A helical minibinder against a bacterial ester cyclase

The starting design was a 68-residue minibinder that laid its second and third helices against a bacterial ester cyclase. The structures and binding outcomes described here all came from computation, not experiment.

Target: MGLAPFTEADFVLSKEKRAEITAGLTERQAYMVNHWMDLHEVINRGDWDGMDQFFNTDSMTYDNPNRPDLGTYHVWKTSPQGLYTTFPPSIYRTLKAWGRGEDEICVLCHHHGKHTGGPYMGVQPTGNELNVLWFSWLRFRGDKIDHIYSISDVLTMLKDLEVIDVPQPVDPYK

Starting design: SLEEESERRTERLEELLEEWGEKSEKGELSDKALFIYTEAKGFLNAAKQIGDIEQRIKLLKNAIKALE

Predicted structure:
């Protein structure tokens, strides 16, 4: 795991943190990044109906090379719902953001939780912390999200959940 | 053999995914079931890319367990 230890304060999205994450972006790009961060606040409190306002739900598409067939909003929406129940407290947050033009952002994100909520893919609750980094590339149409492309650190996730075993690195200098 | 087990479990997982995929097309999966179904498809995809046969088998077993 490549992240520093967290405290509960690290998961609070303050005005100062928003300003830090959006620093240097255009006004439009800051809108898009704040839109994404507002979505995370909705997800983090389990407000599933509240998610819909952030998306062009009829046309929205999702791509992830590790998760084929999540391609529509309805199907993709089940992912944060499932993770929320399995890994409470399930906390999504944005670490860094970049903009491109008027309709695209890229966001580096972190998902934190504990495996205490129920089985995950045949693995009974381990009590382990989940700390997964991912990037999303978002495209907006108008004021709402129209496309998400995501790549996540699946190796860390599966290792932390004891789904796979990762050999210990050999230090070539010892 | 581990190669025979890997092949058998891949075939089983593909069989389960076909059954669940038919239900998905008919709108018969709940949101929780749809989450499990899509995660299991991801595990099959990951298993096909893993060179370590014991880890591949572990992924396959976990996905099968979730769908059974």
């Amino acid at each position: 795991m490549g992240l520093a230890p967290f405290t509960e304060a690290d998961f609070v999205l303050s005005k100062e943190k928003r300003a830090e994450i959006t620093a240097g972006l255009t006004e439009r790009q800051a809108y898009m990044v704040n839109h994404w961060m507002d979505l995370h606040e909705v997800i983090n409190r389990g407000d599933w109906d509240g998610m819909d306002q952030f998306f062009n739900t009829d046309s929205m598409t999702y791509d992830n090379p590790n998760r084929p067939d999540l391609g529509t909003y309805h199907v993709w929406k089940t992912s944060p719902q499932g993770l929320y129940t399995t890994f409470p407290p399930s906390i999504y947050r944005t670490l860094k953001a970049w903009g491109r033009g008027e309709d695209e952002i890229c966001v580096l994100c972190h998902h934190h939780g504990k495996h205490t909520g129920g089985p995950y893919m045949g693995v009974q609750p381990t009590g382990n912390e989940l700390n997964v980094l991912w990037f999303s590339w978002l495209r907006f149409r108008g004021d709402k999200i129209d496309h998400i492309y995501s790549i996540s650190d699946v190796l860390t996730m599966l290792k932390d959940l004891e789904v796979i075993d990762v050999p210990q690195p050999v230090d070539p200098y010892k | 053999s581990l190669e025979e087990e890997s092949e058998r479990r891949t075939e089983r997982l593909e069989e389960l995914l076909e059954e669940w995929g038919e239900k998905s097309e008919k709108g018969e999966l709940s949101d929780k079931a749809l989450f499990i179904y899509t995660e299991a498809k991801g595990f099959l995809n990951a298993a096909k890319q893993i060179g370590d046969i014991e880890q591949r088998i572990k992924l396959l077993k976990n996905a099968i367990k979730a769908l059974e």

On binder helix 2, L34, F35 and T38 covered a patch formed by target L70, V75 and T78 through L83, while F43 lay against target Y120, M121, L158 and V163. Binder E39 and K41 formed salt bridges with target R67 and D69. Helix 3 ran from target D165, beside binder Q55 and K58, to target M121, beside binder A66.

The L34F substitution sharply reduced predicted affinity. The ring touched target V75 and T78, as leucine had, but binder D31 and F35 both lost T78. The bulkier side chain may have shifted this end of helix 2, which a new backbone hydrogen bond between binder T38 and target R67 apparently did not offset.

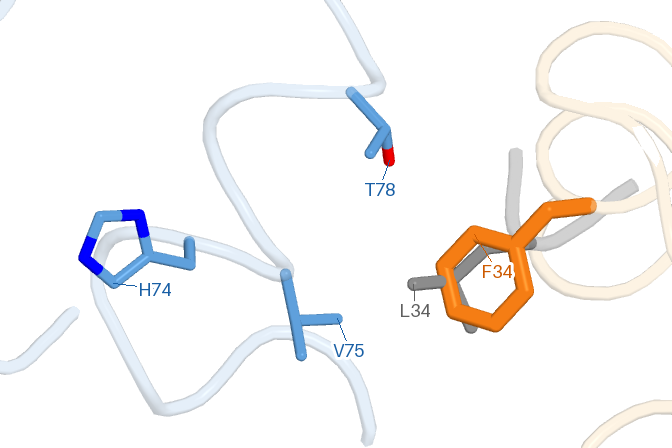
L34F beside target H74, V75 and T78, with the old side chain gray, the new one orange and target residues blue. The close-ups each come from a single predicted structure, whose polar contacts are dashed; a bond that most other predictions lack is treated as absent in the text.

Q55M/K65E was computed to be about level with the starting design and was not kept. Methionine traded a hydrogen bond to the backbone of target D165 for packing against P167. Glutamate still touched target G122 but lost lysine's hydrogen bond to its backbone. Neither bond seemed essential.

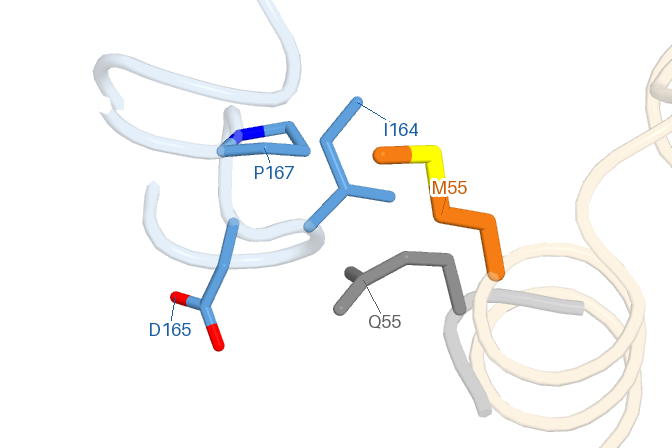
Q55M with target I164, D165 and P167.

Predicted binding after T38Y/E39K/F43P/K65L deteriorated badly, and the complex could not be placed reliably. E39K put a positive charge where glutamate had paired with target R67, and F43P replaced a well-packed ring with a helix breaker. Either could have sufficed, though the changes at 38 and 65 could not be cleared.

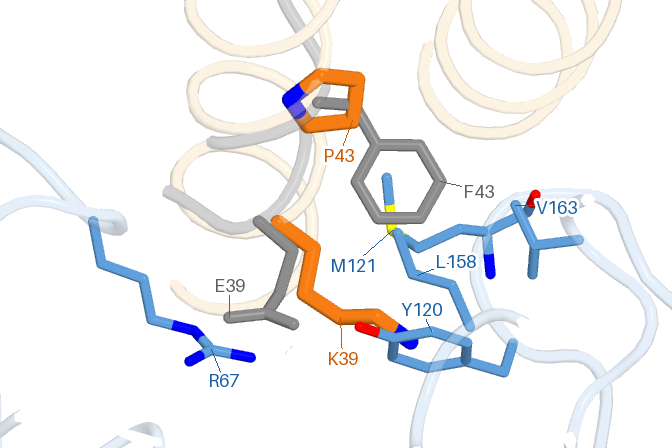
E39K and F43P, overlaid on the earlier design's pose, with target R67, Y120, M121, L158 and V163.

For A66V, the prediction was a large decrease in binding, with no dependable arrangement of the chains. Alanine had rested against target M121, so I suspect there was no room for a branched side chain.

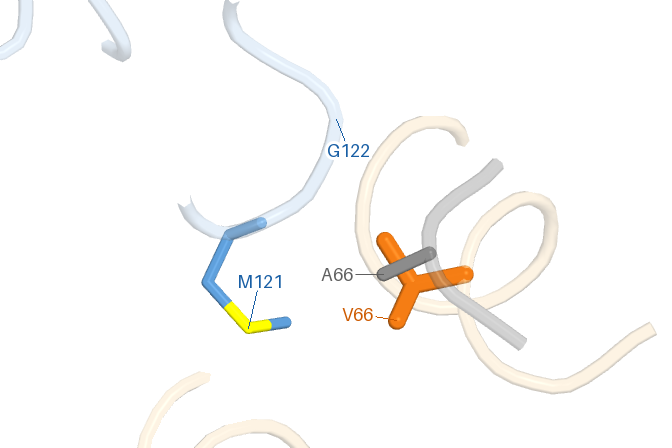
A66V next to target M121 and G122.

G21A/Q55E/L59V/N62F enhanced predicted affinity and became the best design so far. Binder N62 had only grazed the target, whereas F62 packed against target Y120, M121, V123 and V163, a hydrophobic surface well suited to a ring. The side chain at 59 switched from target I164 to L158. E55 kept the backbone hydrogen bond to target D165 despite their like charges, and A21 made no steady contact. F62 was the most appealing explanation, but no change was tested alone.

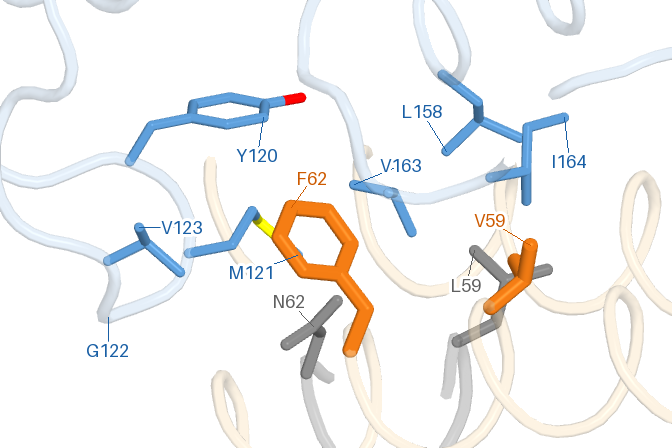
N62F and L59V among target Y120, M121, G122, V123, L158, V163 and I164.

L34F, made on this new background, was computed to fall below the best design so far. The side chain moved from target T78 to V75, and binder D31 and F35 again lost T78. D31 also lost a hydrogen bond to target H74, although binder Y37 gained one to target D69.

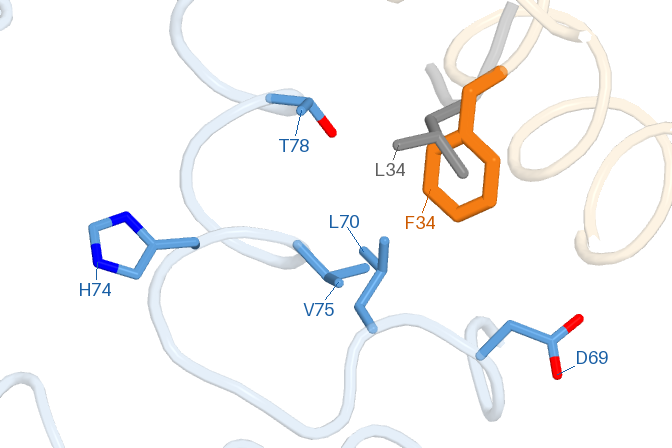
L34F with target D69, L70, H74, V75 and T78.

Modelled binding after D31Y/I36M/I50F/E55A was much weaker. Binder M36 added contact with target Y120, and F50 spread from target L155 onto L158 and I164. However, Y31 exchanged target H74 and T78 for Q81, and A55 gave up the backbone hydrogen bond to target D165. Losing that bond had been tolerated in Q55M/K65E, so the contacts singled out no culprit.

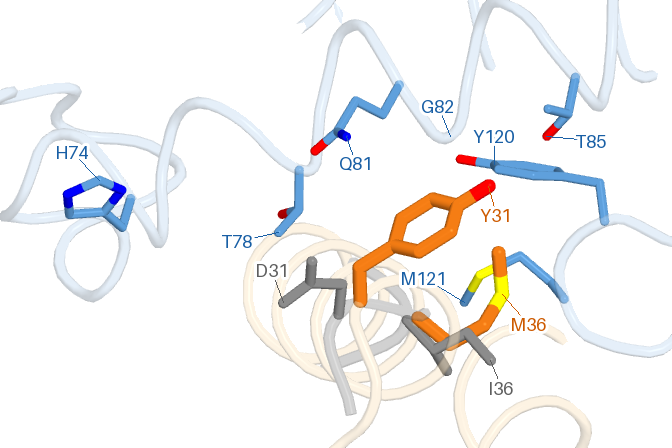
D31Y and I36M with target H74, T78, Q81, G82, T85, Y120 and M121.

F35L/K58S brought a steep predicted decrease and left the binder's position uncertain. Binder F35 had spanned target T78, S79, G82, L83 and Y120, and leucine probably could not cover that surface as a flat ring did. Serine at 58 also removed a salt bridge to target D165, so both changes were suspect.

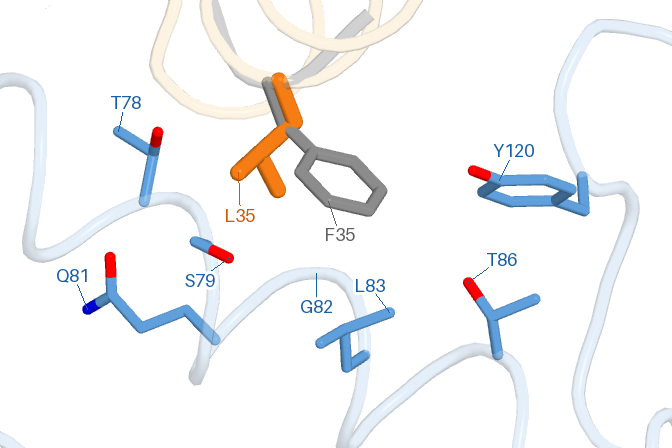
F35L, overlaid on the earlier design's pose, with target T78, S79, Q81, G82, L83, T86 and Y120.

A66V, now made alongside binder F62, greatly reduced predicted affinity and again gave no trustworthy complex. The same result on two backgrounds strengthened the inference that space beside target M121 was tight.

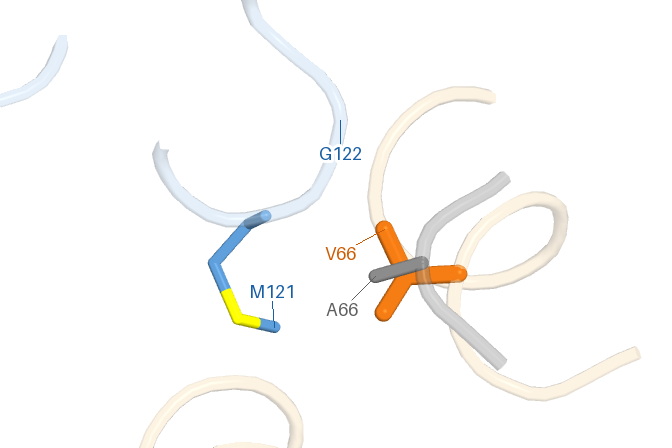
A66V beside target M121 and G122.

F43N/V59I was computed to lie far below the best design so far, with no reliable placement. Asparagine put a small polar group where binder F43 had met target Y120, M121, V154 and L158. That seemed likelier to matter than the extra carbon at 59, beside target L158, though the two were not separated.

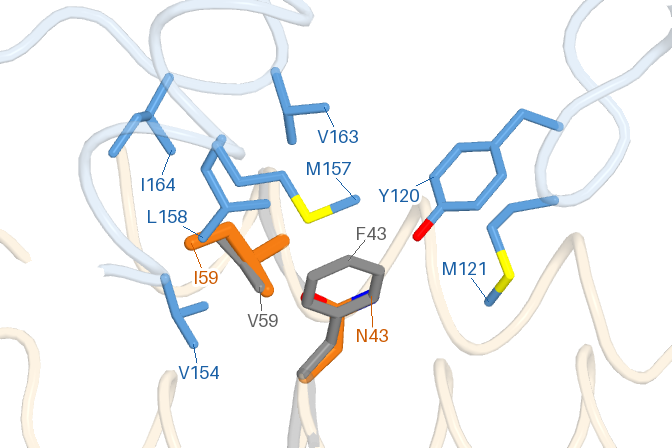
F43N and V59I, overlaid on the earlier design's pose, with target Y120, M121, V154, M157, L158, V163 and I164.

With T38F/A40E/K41R/V59A, predicted binding deteriorated severely and no convincing complex emerged. A ring at 38 may have crowded target L70, and glutamate at 40 brought charge close to target M121. Arginine preserved the positive charge facing target D69, while alanine shortened the side chain on target L158. Blame could not be apportioned.

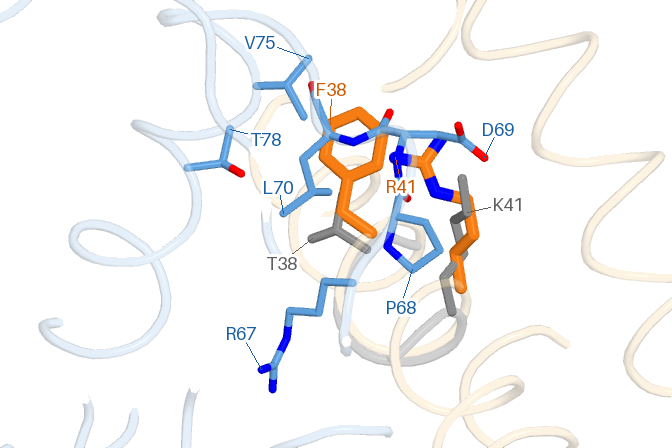
T38F and K41R, overlaid on the earlier design's pose, with target R67, P68, D69, L70, V75 and T78.

For L34F/A66G the prediction was an increase in binding, and both changes were carried forward. Binder F34 touched target V75 and T78, while D31 and F35 lost T78 as before. G66 only brushed target M121 and G122, but binder I36, F62 and K65 gained contact with target Y120, L158 and G122, respectively. Since L34F alone had hurt this same background, A66G made the difference, by itself or in concert with the ring. Removing the methyl group may have let the binder settle closer, consistent with valine's effect there.

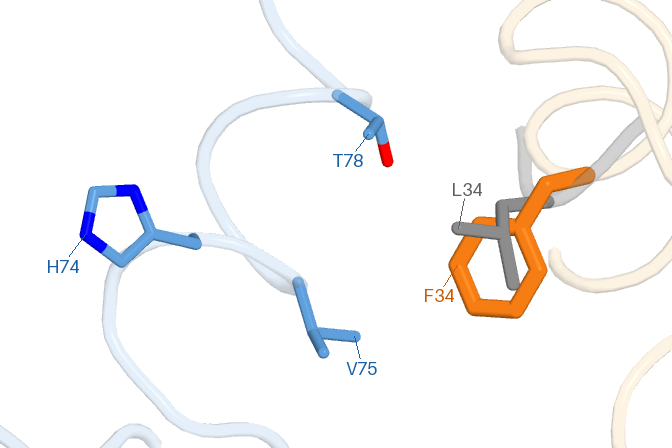
L34F against target H74, V75 and T78.

Y37F was neutral for predicted affinity, and the tyrosine stayed. It had made no steady target contact, and phenylalanine only skimmed target D69, so the hydroxyl seemed to contribute little on this background.

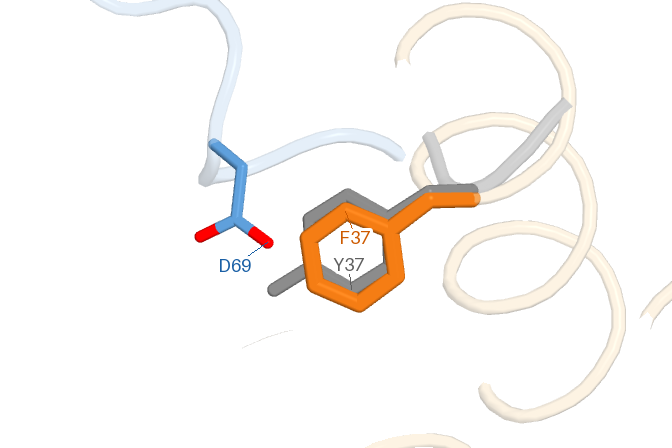
Y37F near target D69.

G42A was computed to surpass the best design so far and replaced it. Glycine had scarcely reached target N66, whereas alanine packed against both N66 and R67. The methyl group probably filled a small gap and may also have steadied the helix. Binder Y37 gained packing on target D69 and binder A46 on target V154, while binder F34 exchanged target T78 for L70.

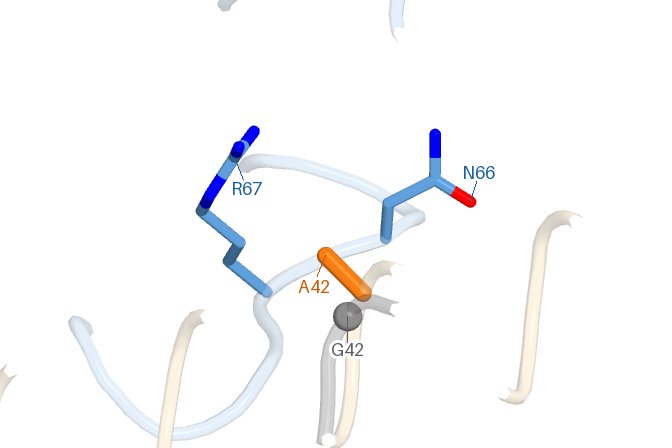
G42A against target N66 and R67.

Predicted binding after F35Q/Y37F/E55Q/F62N fell drastically, and the chains could not be docked with confidence. Polar amides replaced binder F35, on the target helix around G82, and binder F62, on the patch around target M121 and L158. Those losses seemed the likeliest cause, although Y37F now also removed a hydrogen bond to target D69, and E55Q restored the starting residue beside target D165.

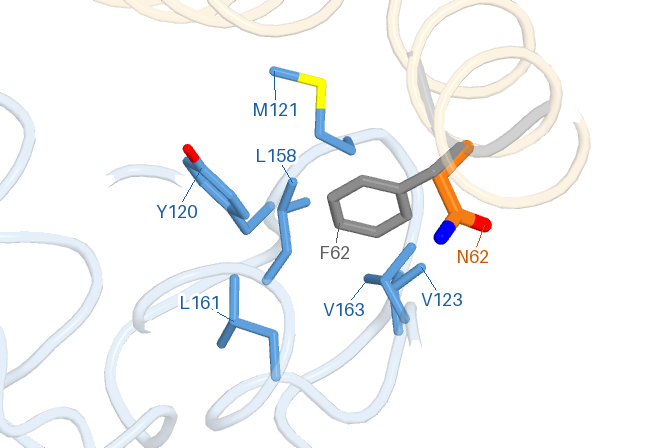
F62N, overlaid on the earlier design's pose, with target Y120, M121, V123, L158, L161 and V163.

A46H/K65S gave a large predicted decrease. Histidine kept target V154 and reached target N66, but binder A42 lost N66, and binder Y37 and K41 lost packing on the same target loop, perhaps because the ring wedged it away. Serine traded lysine's packing on target G122 and V123 for a hydrogen bond to the backbone of M121. Either change could have contributed.

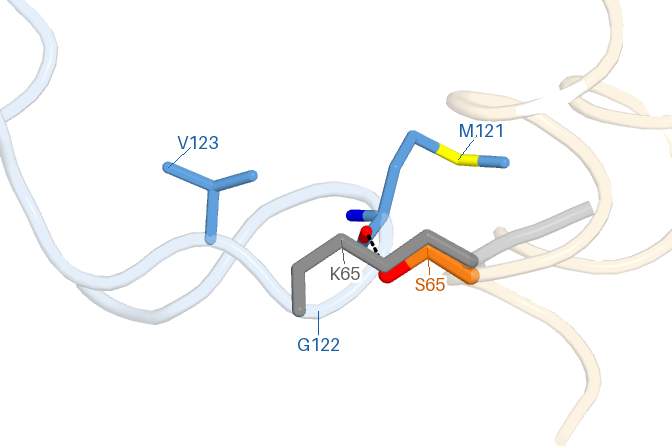
K65S with target M121, G122 and V123.

The best design overall was therefore the one reached with G42A, carrying G21A/L34F/G42A/Q55E/L59V/N62F/A66G. It was predicted to bind far better than the start, with a confidently modelled interface.

Final design: SLEEESERRTERLEELLEEWAEKSEKGELSDKAFFIYTEAKAFLNAAKQIGDIEERIKVLKFAIKGLE

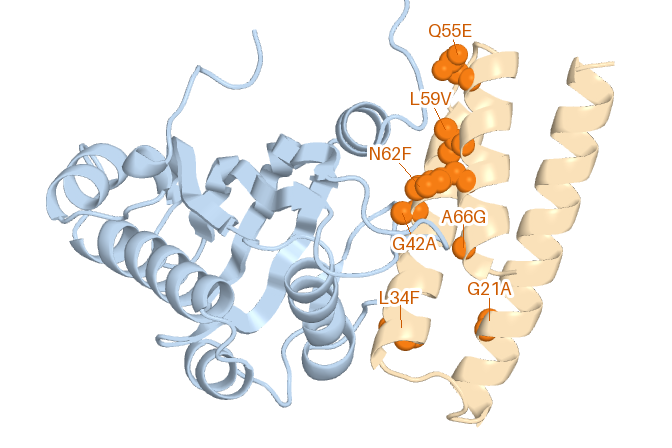
The whole final complex, with the target pale blue, the binder pale orange and side chains that differ from the start as orange spheres.

Taken together, the predictions favored aromatic rings at binder positions 35, 43 and 62. All three met target Y120, with F35 extending over target G82 and L83, and F43 and F62 sharing target M121 and L158. They favored complementary charges around that core, with binder E39, K41 and K58 facing target R67, D69 and D165, although these positions were only changed in combination with others. Close approaches favored small residues: alanine at binder 42 against target N66 and R67, glycine at 66 beside target M121, and probably threonine at 38 and alanine at 46. Phenylalanine at binder 34 was favored only in company with G66. The predictions argued against valine at 66 and, less directly, against large rings at 38 or 46, a positive charge at 39, and polar or smaller replacements for the three core phenylalanines.